# Editing a nanobody against a phosphomevalonate dehydratase small subunit-like protein

Our target is a phosphomevalonate dehydratase small subunit-like domain-containing protein from Planctomycetota.

The target sequence: MVKGRASGRALVCRAPFSFLGDVDMDTGEIIASGHERRGESIAGRVMIYPETKGSSSGCVVLMVLAKKGRQPAAIVLSKPADPNIVEGAIIAGVTLLCEPDEDLVASVPHGAVVEADAFEGLVRWLEPD

The starting nanobody, numbered sequentially along its chain: QVQLVESGGGLVQAGGSLRLSCAASGFTLSDYYNGWYRQAPGKEREFVAAISRSGRSTYYADSVKGRFTISRDNAKNTVYLQMNSLKPEDTAVYYCAVPLGFSFGGSRPSTYWGQGTQVTVSS

Computed backbone of the complex, before any changes:
Amino acid sequence: MVKGRASGRALVCRAPFSFLGDVDMDTGEIIASGHERRGESIAGRVMIYPETKGSSSGCVVLMVLAKKGRQPAAIVLSKPADPNIVEGAIIAGVTLLCEPDEDLVASVPHGAVVEADAFEGLVRWLEPD
Amino acid sequence: QVQLVESGGGLVQAGGSLRLSCAASGFTLSDYYNGWYRQAPGKEREFVAAISRSGRSTYYADSVKGRFTISRDNAKNTVYLQMNSLKPEDTAVYYCAVPLGFSFGGSRPSTYWGQGTQVTVSS
């Protein structure tokens, strides 16, 4: 896990995700053909998805996005995080949680405002105001 | 002391409607998000609908959007799920829930669950 606390609208994806290939490195928009969230930006979102797609590295893409202010607020993985996404999250200053006690892809509504707290090991809903 | 009691389940034909109720005692529902989840036999429990503390934001699973409506009556401390245009795929035990947070690695769990009410949709 990568320590931090961040909030944003949940971006919930049922399929594995790769920053290299699924997202536009300039805008943070999901551009992958057939992706259920295609056209949505990851910028400022609490991303919730099962695992990294394949062995692709997200480290460089996260760093590029962070320099542009387009990085996600947090990354939440169902499965153990691969070393490349962990390194990218540390460098980009992105909160990272993995292996929730419940299946958050199934439990968290897409678009809900949530807080990811890697100090307490929690994701919770926030009231949007 | 916290209790959630679901009611309104039953057998209904496809295309029909049901209204589920969840009455809370021991706490005030409008202090928390309230949700509905369902579990079909042999499947994992899945999200159906949720309503925010203020009642201004509602959330729905894609499979129920346009057919189900969540609402809350604060005076009765009760949350409802209006289910219209029911399909056999909606057959499940429906649970009322108050998710306070989703934990990681044995952190304190914080979801209160009702005991569930059966909904069966026949073709």

Every structure and every binding outcome we discuss is a computational prediction, with no measurement behind it.

## Trial 1: S54→Y

S54→Y yields a binder that is predicted to grip the target about as firmly as the starting design. This serine, in the binder's CDR2, hydrogen-bonds to E127 in a loop of the target. Tyrosine carries its hydroxyl much farther out and finds no lasting partner, and the backbone of the binder's neighboring R53 lets go of E127 too. So we lose hydrogen bonds at no evident cost, which suggests that these particular ones contribute little. The start remains our working design.

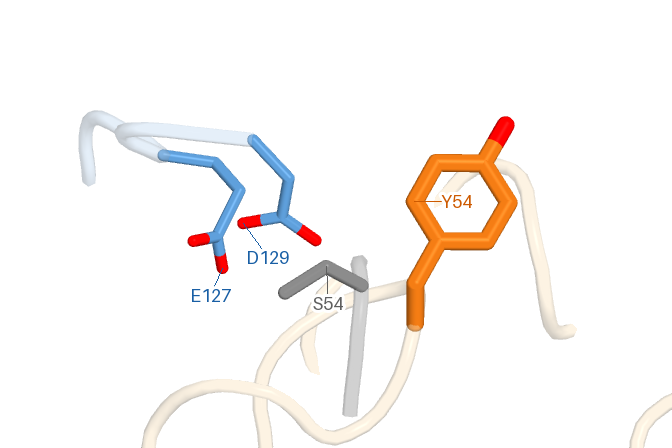
S54→Y near target E127 and D129, with the old side chain in gray, the new one in orange and target residues in blue. Only one of the repeated predictions is pictured each time, with dashes for its possible hydrogen bonds; the text counts only contacts that most of the models share.

## Trial 2: R56→L

When we set the R56→L variant against the working design, its predicted binding is inferior. The contacts don't explain this: the arginine, also in CDR2, has no persistent partner on the target, yet with leucine the binder cannot be placed reliably. The nearby end of the target is acidic, with E127 and D129, so a positive charge may help from a distance. We keep the arginine.

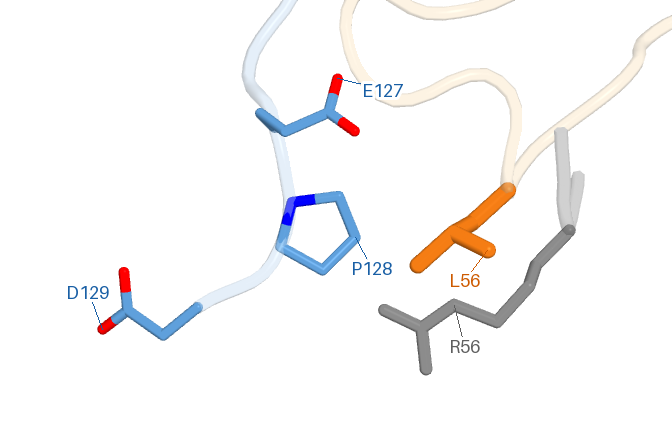
R56→L, shown with target E127, P128 and D129.

## Trial 3: S52→A + G106→P

Against the working design, the S52→A + G106→P variant loses heavily on predicted affinity. In CDR2, S52 only grazes the target's E127. In CDR3, G106 makes a backbone hydrogen bond to the target's D101. After the edits, no dependable binding arrangement emerges.

Alanine removes a hydroxyl, while proline removes a backbone NH and restricts how the loop can turn. That makes proline a plausible culprit beside an aspartate that accepts hydrogen bonds, but we cannot separate the two edits. Both are dropped.

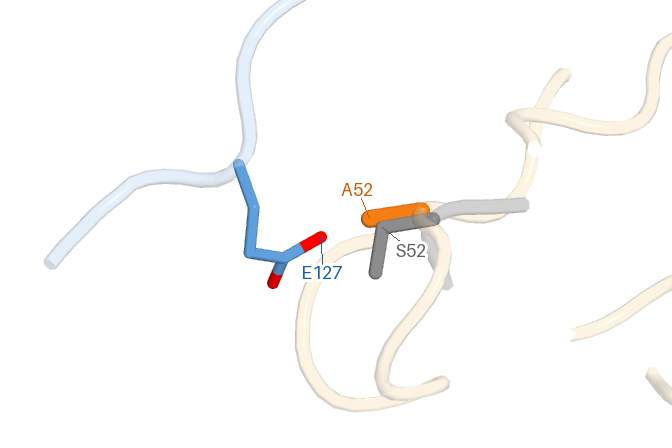
The S52→A edit beside target E127.

## Trial 4: Y33→F

Y33→F makes predicted binding stronger. This CDR1 tyrosine rests against the target's W125 and L126 and hydrogen-bonds to the backbone of L126. Phenylalanine gives up that bond and keeps the ring against both residues.

Notice that we have removed a hydrogen bond and come out ahead. A hydroxyl must shed water to enter an interface, and perhaps this one never repays the cost, whereas a plain ring suits the tryptophan and leucine. F33 joins the working design.

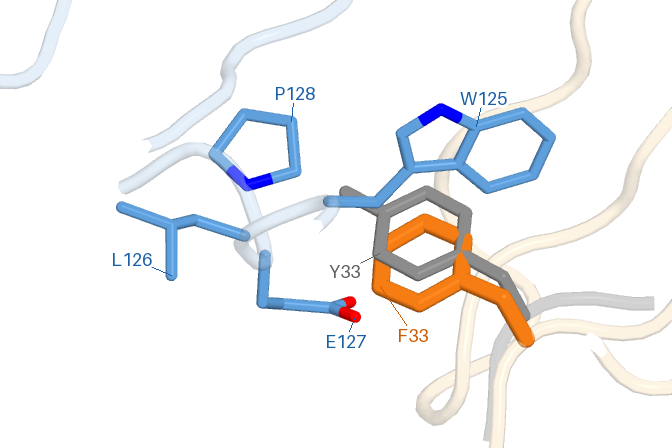
Y33→F with target W125, L126, E127 and P128.

## Trial 5: T111→D

The predicted outcome of T111→D is a greatly destabilized complex. The threonine, in CDR3, just brushes the target's E102, and with aspartate the model gives no trustworthy placement. Look at the target's sequence here: D101, E102 and D103 make a run of negative charge. Bringing another carboxylate up to them probably causes repulsion. T111 stays.

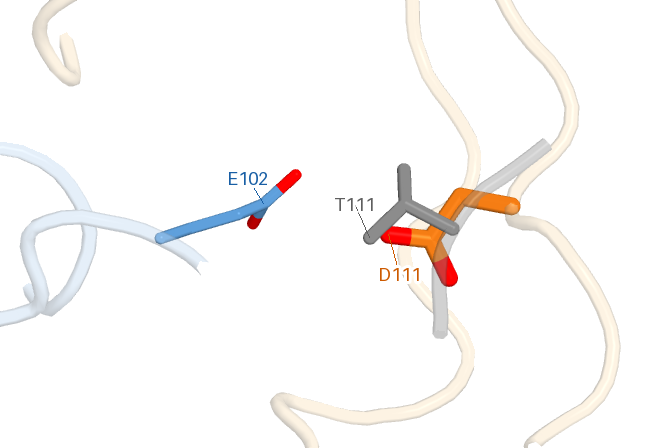
T111→D next to target E102.

## Trial 6: F33→A

F33→A yields a binder that, compared to the working design, is expected to grip the target far less firmly. Phenylalanine covers the target's W125 and L126; alanine leaves only a methyl group, and the binding position becomes uncertain. Put this beside the tyrosine result, and we can infer that the ring does the useful work at position 33, while the hydroxyl is dispensable. We keep F33.

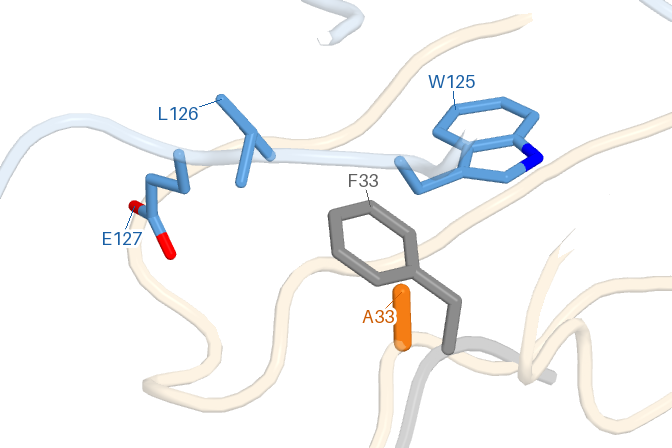
F33→A with target W125, L126 and E127.

## Trial 7: S52→T + R53→K

The S52→T + R53→K variant, set against the working design, shows superior predicted binding. Both positions are in CDR2, and in the working design both hydrogen-bond to the target's E127, S52 included. Threonine preserves the serine's bond and also nestles against the glutamate. Lysine preserves the positive charge and the backbone bond that arginine made.

Threonine's extra methyl group offers a reasonable explanation, since it adds contact without sacrificing the hydroxyl. But the edits arrive together, so the credit belongs to the pair. Both enter the working design.

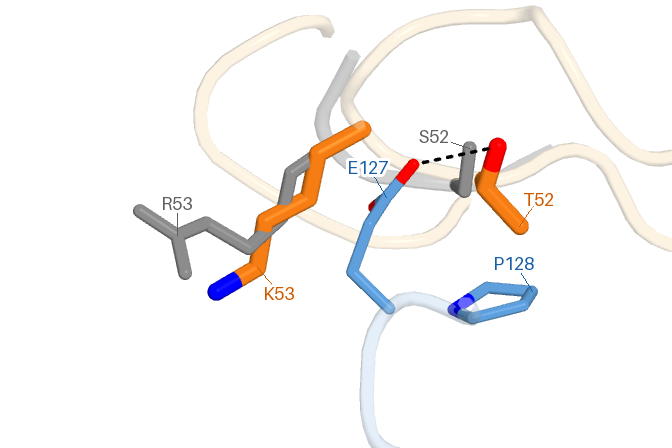
S52→T + R53→K beside target E127 and P128.

## Trial 8: P99→G

Against the working design, the P99→G variant wins on predicted affinity. The proline, near the beginning of CDR3, leans on the target's W125, and glycine hardly reaches it.

The interesting changes are elsewhere. The binder's Y59 now meets W125, its F33 extends its contact to the target's E127, and its framework residue R45 forms a salt bridge with the target's E102. In exchange, the binder's F102 no longer presses against the target's V123. Removing the rigid proline ring may give the binder the room and freedom to settle more closely. We carry G99 forward.

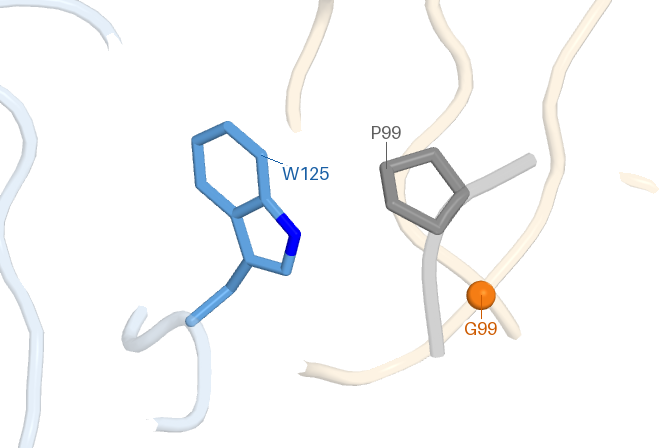
P99→G beside target W125.

## Trial 9: S107→R

S107→R makes predicted binding essentially no different. This is the binder's S107, in CDR3, which has only a glancing contact with the target's D101. You might expect arginine to form a salt bridge there, but its contact is just as marginal. A hydrogen bond does appear between the binder's W113 and the target's E102, without a clear benefit. Apparently, adding a positive charge near an acidic loop is not enough by itself. The working design keeps its serine.

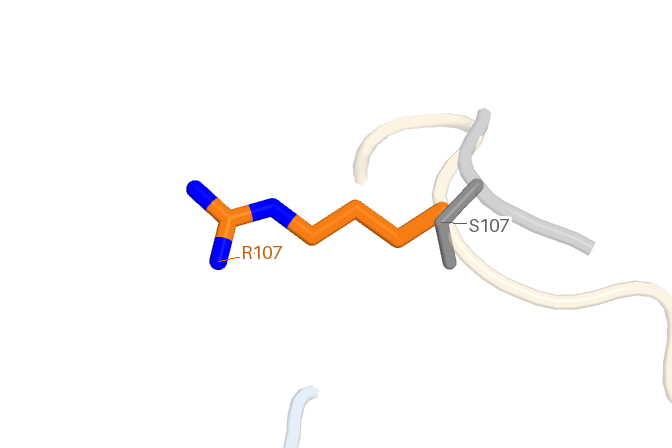
S107→R on the binder, with no target residue close enough to be drawn.

## Trial 10: F33→Y + F104→K

For F33→Y + F104→K, the computed outcome is a severely destabilized complex. F33, in CDR1, lies against the target's W125, L126 and E127. F104, in CDR3, sits in a largely nonpolar pocket formed by the target's V76, L97, C98, E99, P100, L104, G121, L122 and V123, and it makes a backbone hydrogen bond with G121. The variant has no convincing bound arrangement.

Lysine would put a charge into that pocket, which is usually costly. Since the starting design accommodates Y33, suspicion falls mainly on the lysine, although this trial doesn't isolate it. Neither edit is kept.

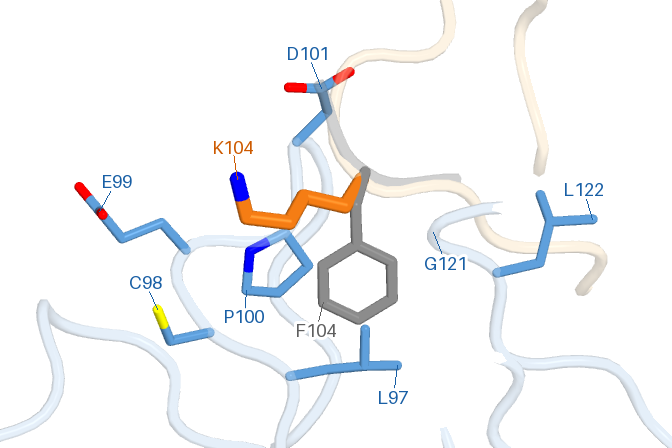
The F104→K edit among target L97, C98, E99, P100, D101, G121 and L122.

## Trial 11: P109→G

P109→G yields a binder predicted to hold the target much more weakly than the working design does. The binder's P109, in CDR3, makes no sustained contact with the target, yet with glycine the model cannot settle on a complex. The contacts give us no explanation. One possibility is that this proline holds CDR3 in shape, so that the residues that do reach the target are presented properly. Whatever the reason, the swap that helps at position 99 does not transfer here, and P109 stays.

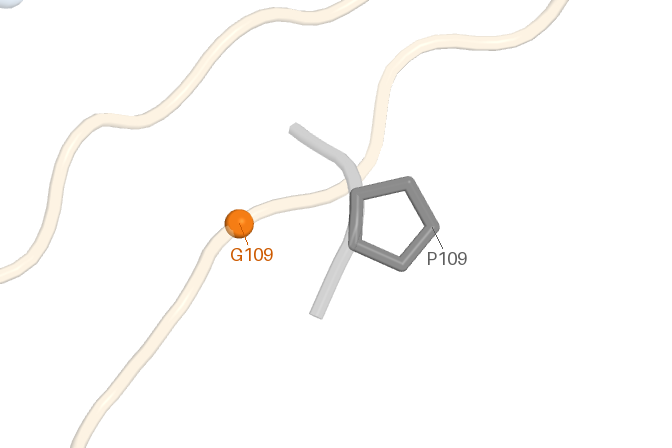
P109→G laid onto the earlier design's pose, with no target residue near enough to be drawn.

## Trial 12: G99→Y

Compared with the working design, the G99→Y variant has far inferior predicted binding. Where glycine scarcely meets the target's W125, tyrosine lies against it. The binder's F102 also regains its contact with the target's V123, and its T111 hydrogen-bonds to the target's E102.

But look at what goes missing: the salt bridge from the binder's R45 to E102, and the backbone hydrogen bond between the binder's L100 and W125. Both proline and tyrosine touch W125 more than glycine does, and both fare worse. A side chain here probably gets in the way of a better overall fit. We keep G99.

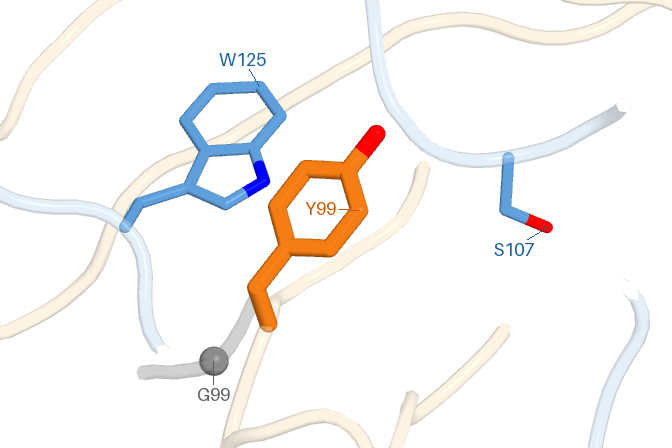
G99→Y with target S107 and W125.

## Trial 13: F104→T

Against the working design, the F104→T variant loses by a wide margin on predicted affinity. The phenylalanine reaches into the pocket lined by the target's V76, L97, L122 and V123, and with threonine we get no reliable placement. Threonine is short and partly polar, so it would presumably leave much of that space empty. Here position 104 changes alone, which tells us that the design can suffer there even without a new charge. F104 stays.

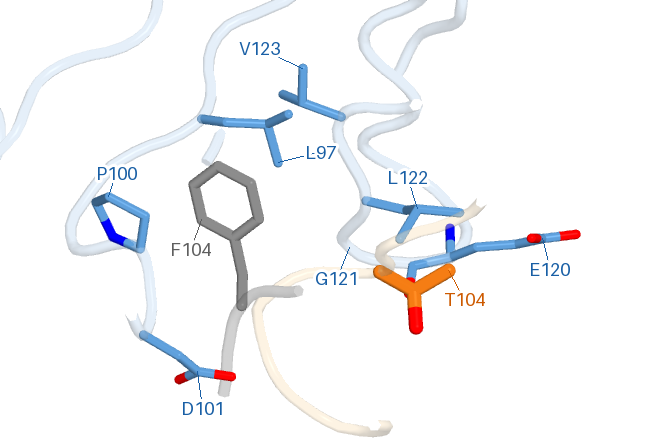
F104→T laid onto the earlier design's pose, with target L97, P100, D101, E120, G121, L122 and V123.

## Trial 14: T52→S + K53→R

T52→S + K53→R makes predicted binding weaker. These edits restore the original CDR2 residues, now in the presence of G99. Both hydrogen bonds to the target's E127 survive, but the snug contact that threonine makes with the glutamate disappears. This agrees with trial 7, and it again leaves the two positions unseparated. The working design retains T52 and K53.

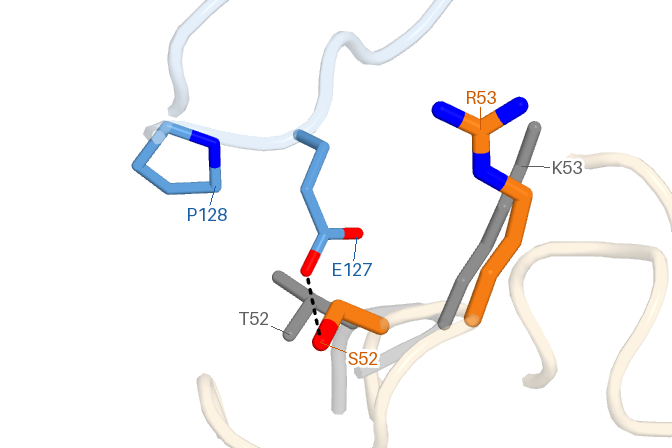
T52→S + K53→R beside target E127 and P128.

## Trial 15: F104→L

The modelled outcome of F104→L is a greatly destabilized complex. Phenylalanine fills its pocket on the target and bonds through its backbone to G121, while the leucine variant finds no well-defined position. Leucine is uncharged and hydrophobic, so being nonpolar is evidently not sufficient. Taken with threonine and the paired lysine edit, this suggests that the pocket needs the size and flat shape of an aromatic ring. We keep F104.

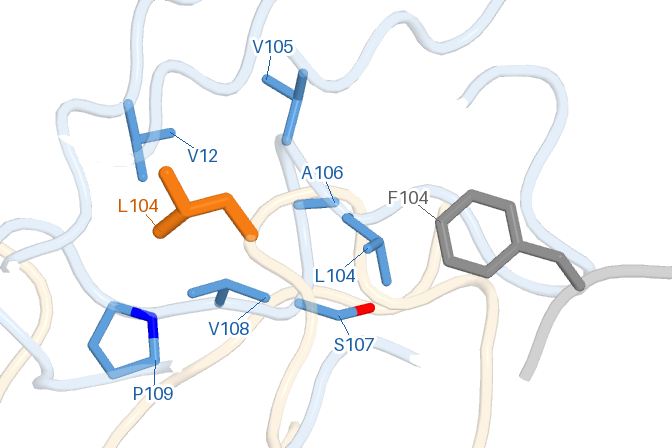
F104→L laid onto the earlier design's pose, with target V12, L104, V105, A106, S107, V108 and P109.

## The final design

The best design overall carries Y33→F + S52→T + R53→K + P99→G. It is predicted to bind far better than the start, and its interface is modelled with confidence.

Its sequence: QVQLVESGGGLVQAGGSLRLSCAASGFTLSDYFNGWYRQAPGKEREFVAAITKSGRSTYYADSVKGRFTISRDNAKNTVYLQMNSLKPEDTAVYYCAVGLGFSFGGSRPSTYWGQGTQVTVSS

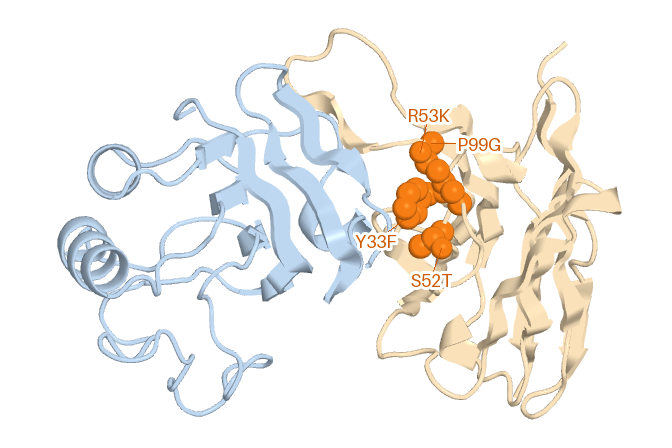
The whole final complex, with the target in pale blue, the binder in pale orange and the side chains that differ from the start as orange spheres.

## What this target wants from a binder

The predictions favor aromatic rings at two places. The binder's F104 fills the pocket around the target's V76, L97, L122 and V123, and no replacement we tried is tolerated. The binder's F33 covers the target's W125 and L126, and does best without a hydroxyl. Beside W125, the predictions favor glycine at binder position 99, and at the target's E127 they favor the binder's T52 and K53 as a pair.

Other contacts support the modelled interface, though we have not tested them individually. The backbones of the binder's L100, F102 and F104 pair with target strand residues W125, V123 and G121. The binder's S103, G105 and G106 hydrogen-bond to the target's D101, and its R45 pairs with the target's E102. Its Y37 and F47 meet the target's helix at A106 and S107.

As for what to avoid, the predictions argue against a negative charge at binder position 111, bulk at 99, smaller side chains at 33 and 104, and the combination of alanine at 52 with proline at 106. They also favor keeping the binder's R56 and P109, even though neither has a lasting contact with the target.